# Designing an antibody Fv against ubiquitin-related modifier 1

How does an antibody hold a surface where many residues have no side chain to grasp? This site on ubiquitin-related modifier 1 combines a glycine-rich loop, a tail ending in glycines, and nonpolar stretches of helix and strand, with charged groups nearby. A binder must cover the greasy parts without leaving buried polar atoms unpaired.

Target sequence: MAAPVSLQVEFGGGAELLFDGVKKHQVTLPSQPEPWDIRNLLKWIKQNLLKERPELFMQGESVRPGILVLINDADWELMGELDYKLQDQDNVLFISTLHGG

Starting design: VH: QVQLVQSGAEVKKPGASVKVSCKASGYTFTDYNINWVRQATGQGLEWMGWMLVEYGRAGYAQKFQGRVTMTRNTSISTAYMELSSLRSEDTAVYYCARMPLFGYPDSPDGLDVWGQGTTVTVSS VL: QSVLTQPPSVSAAPGQKVTISCSGSSSNIGGYEVYWYQQLPGTAPKLLIYSNSKRNSGIPDRFSGSKSGTSATLGITGLQTGDEADYYCGTEDFSGNISPVFGGGTKLTVL

Backbone model:
Amino acid sequence: MAAPVSLQVEFGGGAELLFDGVKKHQVTLPSQPEPWDIRNLLKWIKQNLLKERPELFMQGESVRPGILVLINDADWELMGELDYKLQDQDNVLFISTLHGG
Amino acid sequence: QVQLVQSGAEVKKPGASVKVSCKASGYTFTDYNINWVRQATGQGLEWMGWMLVEYGRAGYAQKFQGRVTMTRNTSISTAYMELSSLRSEDTAVYYCARMPLFGYPDSPDGLDVWGQGTTVTVSS
Amino acid sequence: QSVLTQPPSVSAAPGQKVTISCSGSSSNIGGYEVYWYQQLPGTAPKLLIYSNSKRNSGIPDRFSGSKSGTSATLGITGLQTGDEADYYCGTEDFSGNISPVFGGGTKLTVL
């Protein structure tokens, strides 16, 4: 069982509009059999925070192209992307860089 | 009135750098992103990169990676583009243009407001 | 070579209609919205059309846009001499890193 994780999830660049305009979310992820990584965080976000238009945030099990992912201010490409294992008190920021539709 | 006003024309020698400013007014500067686009005489539009104004982060077209730096100063609502190691083929008009944030319903998307352009001439 | 292909020039007489095509691929026009810009001689580009077919504020209804598959079209009816300009399509492209791309531009001459 993976331990619970408390983290901040932030949405910017207009992506917050998919989350009722709320930019910063204090999140407590419950214990589960699988490790908490970004892949599982995105599933959790889709189920628990995403209000509308999931195609504008997600593509497959990942973010839509043009969404930047920052983990503690570092680009997730440097951190293992979907396979990055979350640590307690992490800050994960999703910034949309695409103009919307 | 929403407006982007750019710094004046520049003449530079090959190998020098140029920094173009773009001052925003009439809207909340951090609510939009700034893109930089250039156009050589008689040529089309060429996207150079974007500045995520709220976060102070930039993304650059591959062609300019390593030579371009985009920054901003939110206290004076101004974005900057600096291009180094200038060559004659960098002679162009340089534009800043704002981009609405993703997901806004019923607002224009695309580059809805453009600066007047800054002519940069690179010659020996 | 531009990712989006436009004819280099088109022409028509005052009062007539013209269309300007923009051809792309599934990695751009096929998946993302199309914008059209007008650039009058000696001026900065101006947004005409966004979200494939919506006119920007202040743009007369004789300008129209449409998208089908991987192609887009700008239509201009009731041509006026003041419409003489360069016209650019634009969109997002995700064949590599996601980025804005422009067509090569089309010069409209009103004869």

The structures and binding outcomes described here all come from computational prediction, and none has been measured. Binder residues carry the label VH or VL, and unlabelled residues belong to the target. Numbering is sequential along each chain. Each step mutates the best design so far, called the reference.

1. In the starting design, VH Glu54 forms a salt bridge with Lys23, while VH Tyr55 hydrogen-bonds to Glu10 and rests against Gly12, Leu93 and Ile95. Does VH E54D/Y55F compromise binding? Yes, predicted binding suffers badly, and no reliable bound structure emerges. Shortening the acid and removing the hydroxyl could disrupt the polar links, but the effects of the two mutations cannot be separated.

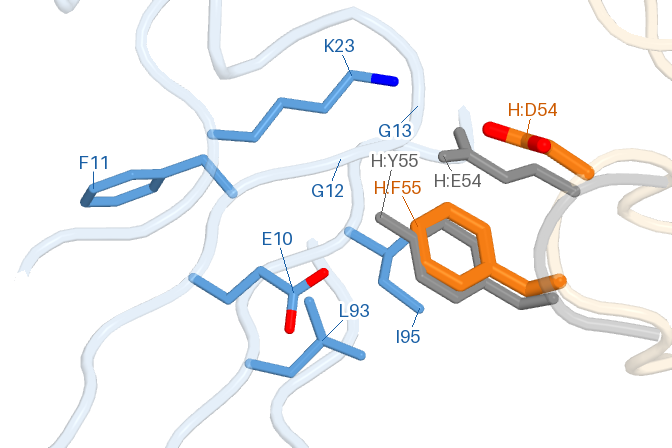
VH E54D/Y55F near Glu10, Lys23, Leu93 and Ile95, with old side chains gray, new ones orange and target residues blue. The close-ups each come from a single predicted structure, whose polar contacts are dashed; only those that persist from model to model count as bonds in the text.

2. VH Y55K puts a flexible, positive side chain where the tyrosine meets Glu10, Gly12, Leu93 and Ile95. Should we expect it to leave binding intact, or change it? The prediction changes greatly for the worse. The complex cannot be placed with confidence. Lysine might pair with Glu10, but it probably covers the nonpolar strand poorly.

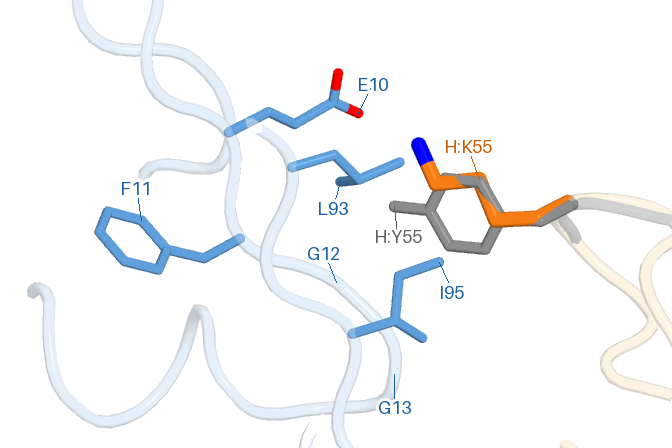
VH Y55K laid onto the earlier design's pose, beside Glu10, Gly12, Leu93 and Ile95.

3. VL Ile98 lies against Gly66 and Leu98. Would VL I98P tighten or loosen the grip on the target? It tightens the modelled grip and becomes the reference. The proline sits against Pro65 and Gly66, while VL Glu92 gains a hydrogen bond to the His99 backbone and VL Phe94 reaches Leu98. Proline restricts backbone motion, so it may hold this binder loop in a shape that suits the tail.

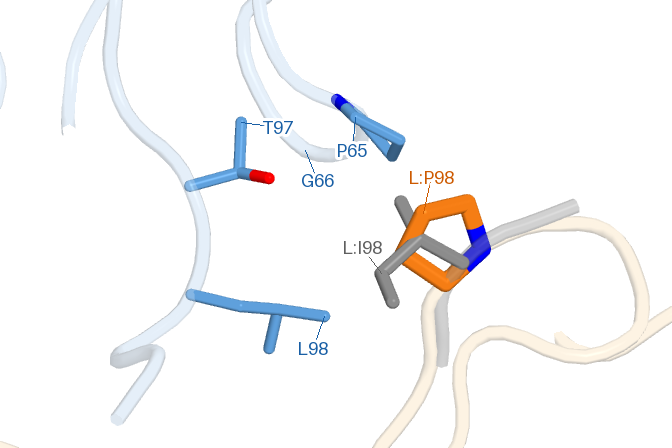
VL I98P beside Pro65, Gly66, Thr97 and Leu98.

4. VH Leu101 touches Gly13 and hydrogen-bonds through its backbone to His99, and VL Phe94 contacts Pro65 and Leu98. Does VH L101T with VL F94Y bring about stronger binding? No, predicted binding weakens. The threonine still meets Gly13, but the tyrosine finds no stable partner. VL Glu92 loses hold of His99, although VH Asp109 gains a hydrogen bond to it. Either added hydroxyl could be costly to remove from water.

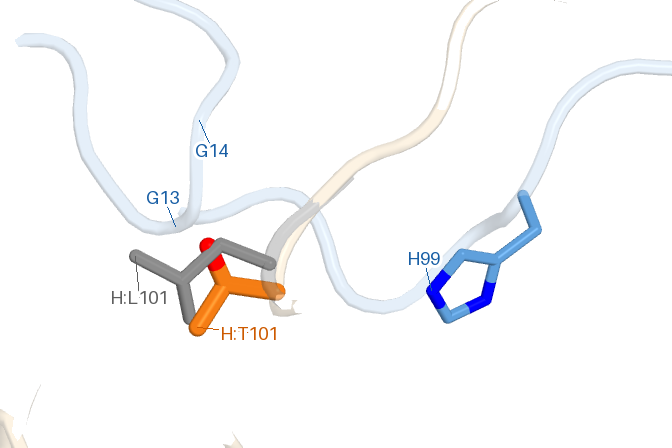
VH L101T beside Gly13, Gly14 and His99.

5. VH Y55I offers a branched, nonpolar side chain in place of the tyrosine that spans Glu10, Gly12, Leu93 and Ile95. Is this a stronger binder, a weaker one, or no change? It is a much weaker binder by prediction, with no dependable pose. Taken with the lysine result, this suggests that the ring's shape and reach matter, beyond simple greasiness.

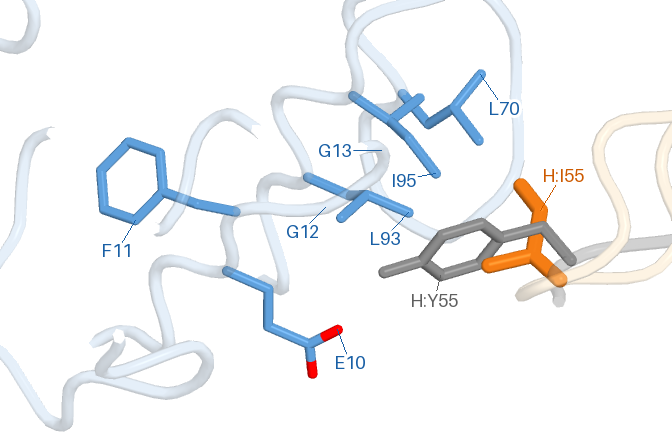
VH Y55I beside Glu10, Gly12, Leu70, Leu93 and Ile95.

6. VH Arg57 leans on Leu70. How does binding shift, if at all, with VH R57G? Computed binding shifts sharply downward, and the bound arrangement becomes uncertain. Glycine removes the long side chain covering the leucine and may also make the loop carrying VH Tyr55 too mobile.

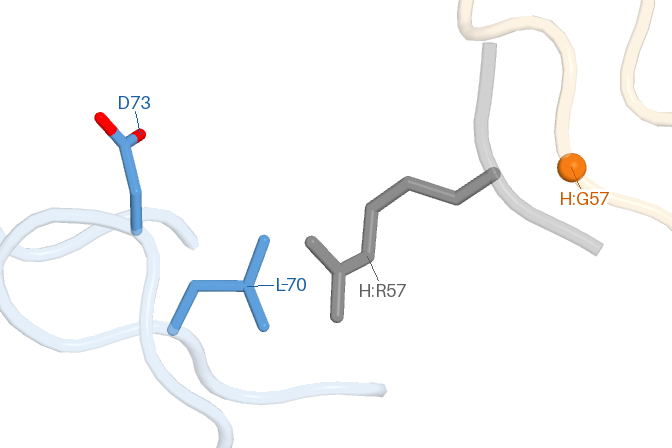
VH R57G beside Leu70 and Asp73.

7. VL F94T replaces the ring lying against Pro65 and Leu98 with a small polar side chain. Does it compromise binding relative to the reference? No, it is a predicted improvement and is carried forward. The threonine keeps Pro65, VL Tyr32 picks up Leu98, and VL Glu92 adds a hydrogen bond to His99. Compared with phenylalanine or tyrosine, a smaller residue may give its neighbors room to settle around the tail.

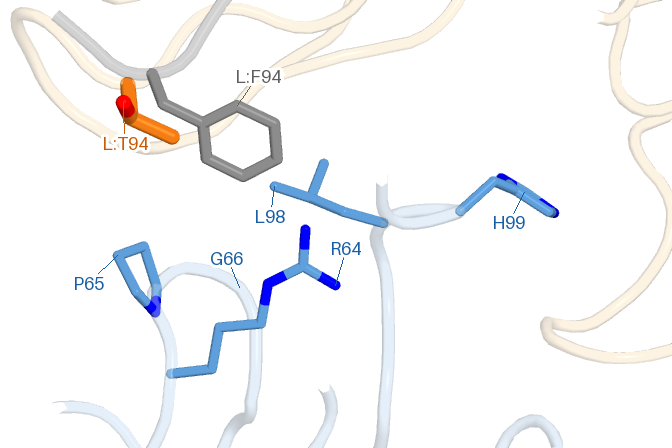
VL F94T beside Arg64, Pro65, Leu98 and His99.

8. VH Glu54 pairs with Lys23, and VL Glu33 touches the terminal Gly101. Should we expect VH E54W with VL E33G to leave binding intact, or change it? Predicted binding changes for the better, and both mutations join the reference. The tryptophan only grazes Lys23, and the glycine scarcely meets Gly100 and Gly101. Elsewhere, VH Tyr104 gains contact with Glu52 and a hydrogen bond to the Leu17 backbone. Removing an acid near the target's terminal carboxylate may relieve repulsion, though neither mutation is tested alone.

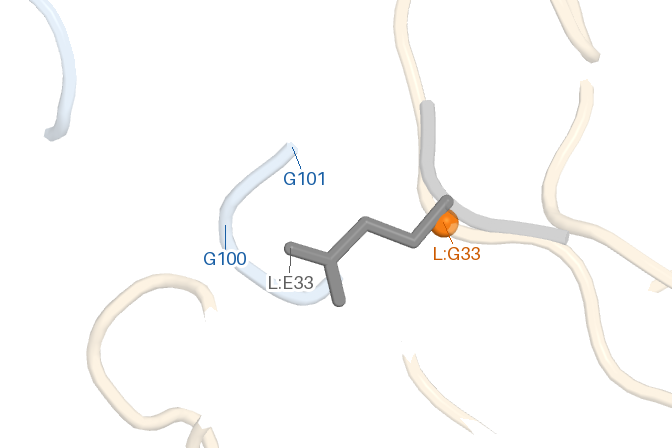
VL E33G beside Gly100 and Gly101.

9. VL Tyr32 covers Leu98. Would VL Y32Q tighten or loosen the grip? It loosens the modelled grip considerably. The glutamine merely brushes Arg64 and the tail from His99 to Gly101. A flexible amide is probably a poor substitute for a broad aromatic face against leucine.

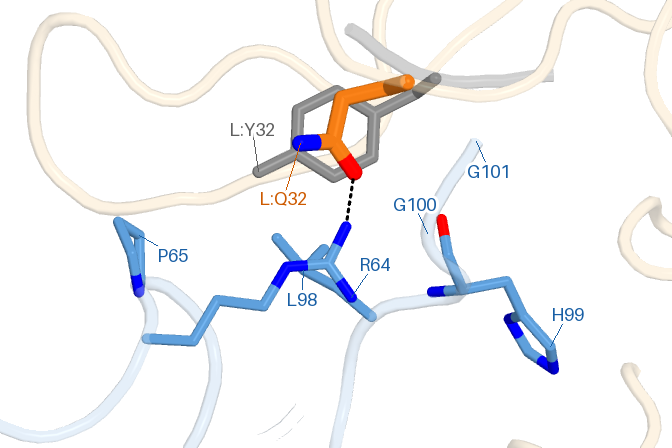
VL Y32Q beside Arg64, Pro65 and the tail from Leu98 to Gly101.

10. VH Arg57 now hydrogen-bonds to the Asp73 backbone as well as touching Leu70. VL Glu92 contacts Leu98 and bonds to the backbone and side chain of His99. Does VH R57L with VL E92D bring about stronger binding? No, computed binding weakens. The leucine makes only glancing contacts, and the aspartate keeps Leu98 but bonds to the Gly100 backbone instead of His99. Both replacements are shorter, so lost reach at either position could be responsible.

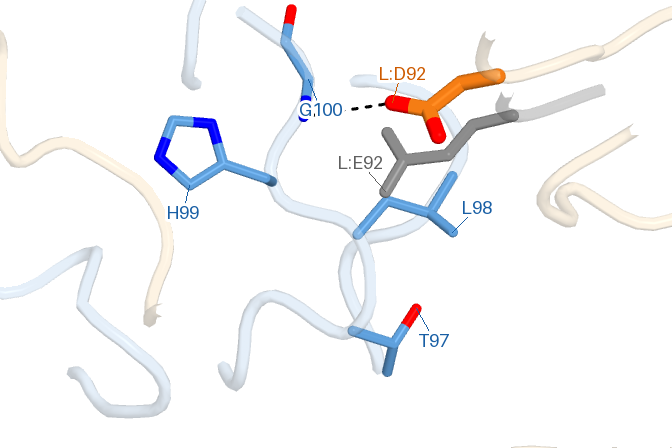
VL E92D beside Thr97, Leu98, His99 and Gly100.

11. VH Met99 rests against the target's His99. Does VH M99K count as a stronger binder, a weaker one, or no change? Essentially no change is predicted, so the reference stays. The lysine hardly reaches His99, which loses hydrogen bonds from VH Pro100 and VL Glu92 but gains others from VH Ser107 and the VH Pro108 backbone. These exchanges may roughly cancel.

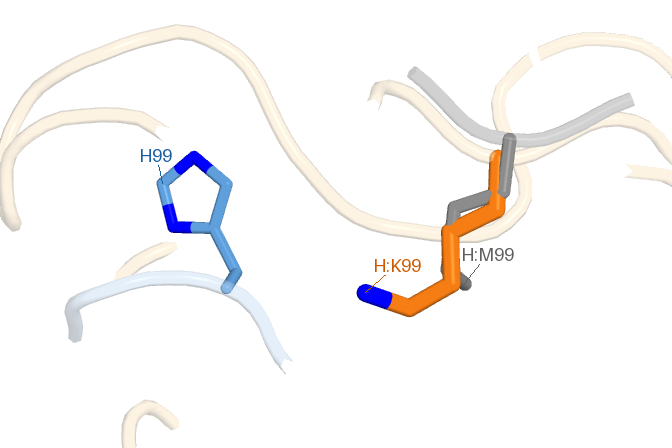
VH M99K beside the target's His99.

12. VH Pro100 bonds through its backbone to His99, and VH Leu101 lies against Gly13. How does binding shift, if at all, with VH P100N/L101I? It shifts far downward in the prediction. The local contacts survive, but VH Tyr55 loses Glu10 and Gly12, and VH Arg57 loses its bond to Asp73. Freeing the backbone or moving the side-chain branch may alter how the neighboring loop sits.

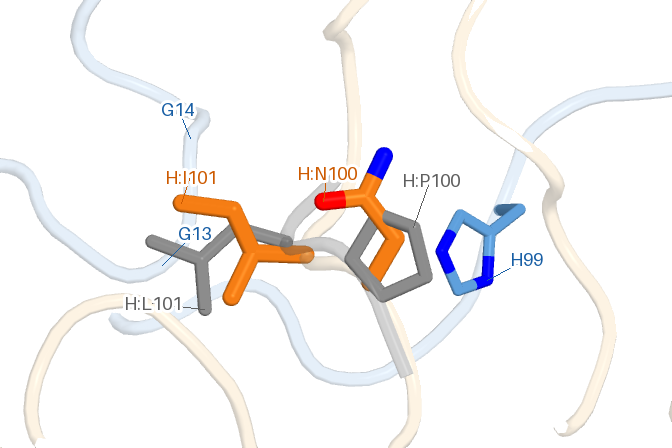
VH P100N/L101I beside Gly13, Gly14 and His99.

13. VH Asp109 contacts His99, while VL Gly31 just skims Gly101. Does VH D109T with VL G31A compromise binding? No, predicted binding about matches the reference, which is retained. The threonine still meets His99, and the alanine brushes Gly100. His99 loses several VH contacts but gains a bond from VH Ser107, again suggesting that it can exchange some partners at little cost.

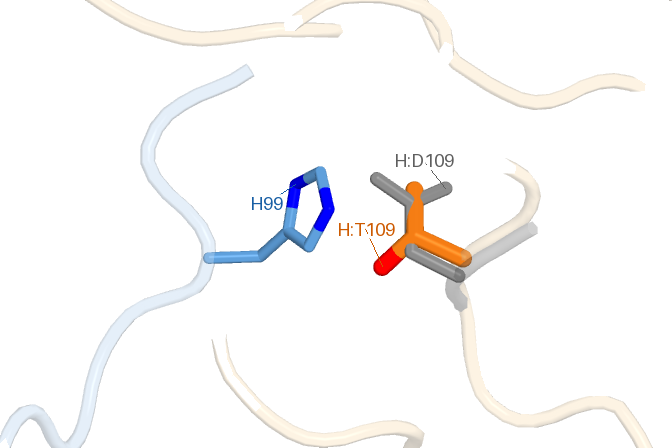
VH D109T beside His99.

14. VH L101K places a charge where leucine meets Gly13. Should we expect binding to stay intact, or change? Modelled binding changes much for the worse. The lysine keeps Gly13 and adds a backbone hydrogen bond to His99, while VH Tyr55 loses Glu10 and Gly12. Partly burying a charge may be costly. Variants containing threonine or isoleucine here also fall behind, which hints at a preference for leucine's shape, although each carries a second mutation.

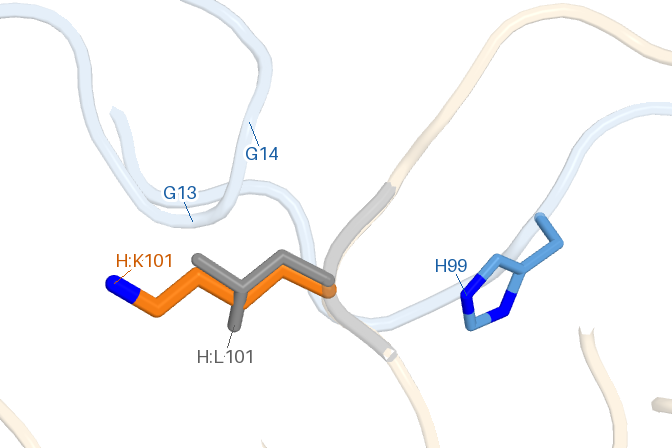
VH L101K beside Gly13, Gly14 and His99.

15. Neither VL Tyr35 nor VL Asn97 makes lasting contact with the target. Would VL Y35T/N97F tighten or loosen the grip? It tightens the predicted grip, and this variant becomes the reference. Neither new residue steadily touches the target. VH Phe102 gains Leu98 and VL Tyr32 gains His99, while VH Trp50 loses Leu98 and VH Tyr55 loses Glu10 and Gly12. These contacts do not clearly explain the gain, but they caution against blaming earlier setbacks on the lost Glu10 bond alone.

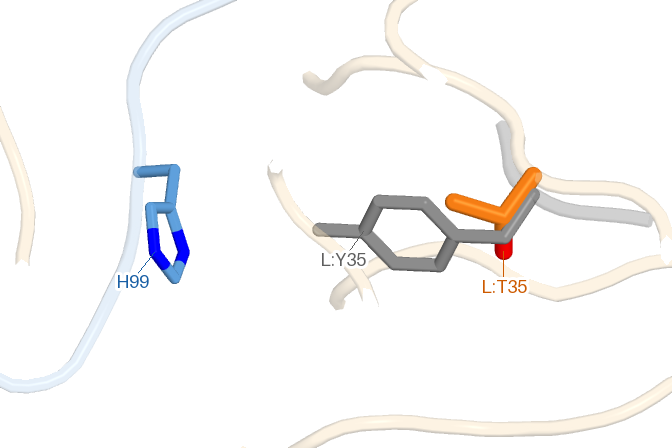
VL Y35T shown with the target's His99.

16. VH Phe102 shares a backbone hydrogen bond with Gly13 and nestles among Gly14, Ala15, Leu18, Leu56, Ser96, Leu98 and His99. VL Ser99 only grazes Leu98. Does VH F102I with VL S99M make a stronger binder, a weaker one, or no difference? It makes a far weaker predicted binder. The isoleucine keeps the backbone bond but loses Ala15, Leu18, Leu56 and Leu98, while the methionine remains peripheral. An underfilled nonpolar pocket is the likeliest cause, though the methionine may contribute.

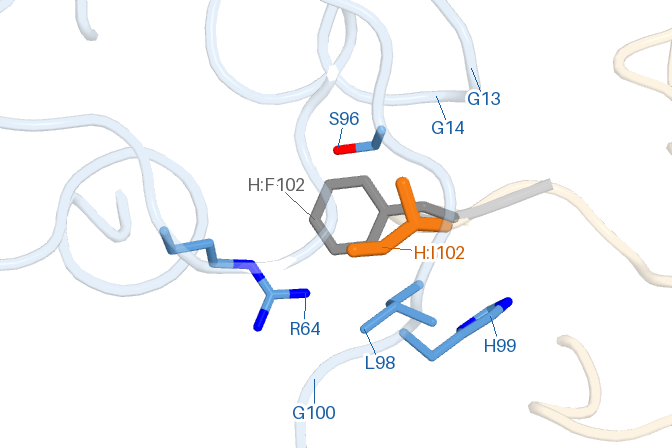
VH F102I beside Gly13, Gly14, Ser96, Leu98 and His99.

17. VH Tyr104 lies against Leu17. Is VH Y104W a stronger binder, a weaker one, or no change? Computed binding is about unchanged, and the reference stands. The tryptophan contacts Arg53 instead, while VH Phe102 loses Leu98 and VL Tyr32 loses His99. Aromatic rings often sit well against arginine, which may offset those losses.

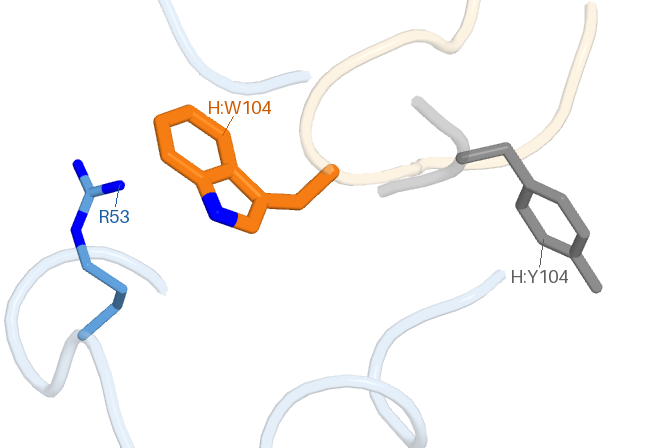
VH Y104W beside Arg53, with the old binder laid onto the new pose.

The best design overall is the variant from step 15, carrying VH E54W and VL E33G/Y35T/F94T/N97F/I98P. It is predicted to bind far better than the starting design, and its interface is modelled with confidence.

Final design: VH: QVQLVQSGAEVKKPGASVKVSCKASGYTFTDYNINWVRQATGQGLEWMGWMLVWYGRAGYAQKFQGRVTMTRNTSISTAYMELSSLRSEDTAVYYCARMPLFGYPDSPDGLDVWGQGTTVTVSS VL: QSVLTQPPSVSAAPGQKVTISCSGSSSNIGGYGVTWYQQLPGTAPKLLIYSNSKRNSGIPDRFSGSKSGTSATLGITGLQTGDEADYYCGTEDTSGFPSPVFGGGTKLTVL

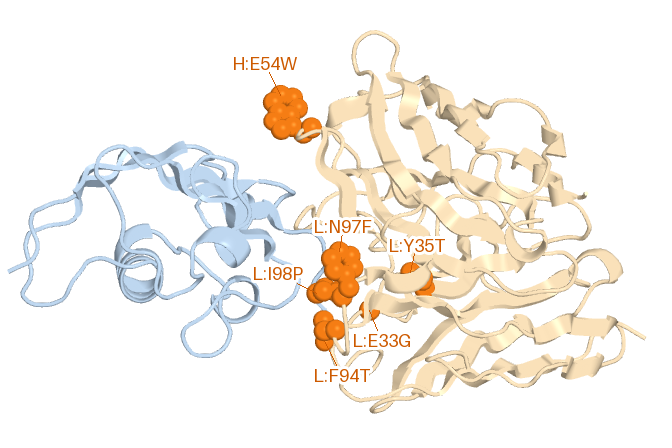
The whole final complex, with the target pale blue, the binder pale orange and side chains that differ from the start as orange spheres.

What, then, does this target want from a binder? The predictions favor aromatic rings on its nonpolar patches: VH Phe102 among Ala15, Leu18 and Leu56, VH Tyr55 across Leu93 and Ile95, and VL Tyr32 against Leu98. They also favor leucine at VH 101 beside Gly13, and long polar side chains that can reach the target's backbone, with VH Arg57 passing Leu70 to bond to Asp73 and VL Glu92 holding His99. VH Trp50 and VH Leu52 cover Thr97, although no step tests them.

Beside Pro65 and Gly66, the predictions prefer the compact VL Thr94 and VL Pro98. They tolerate the substitutions tried at VH 99, VH 104, VH 109 and VL 31, and the best design does without the Lys23 salt bridge and the Glu10 hydrogen bond. They argue against trading the central rings for aliphatic or polar side chains, shortening the residues that reach the backbone, or placing lysine at VH 55 or VH 101.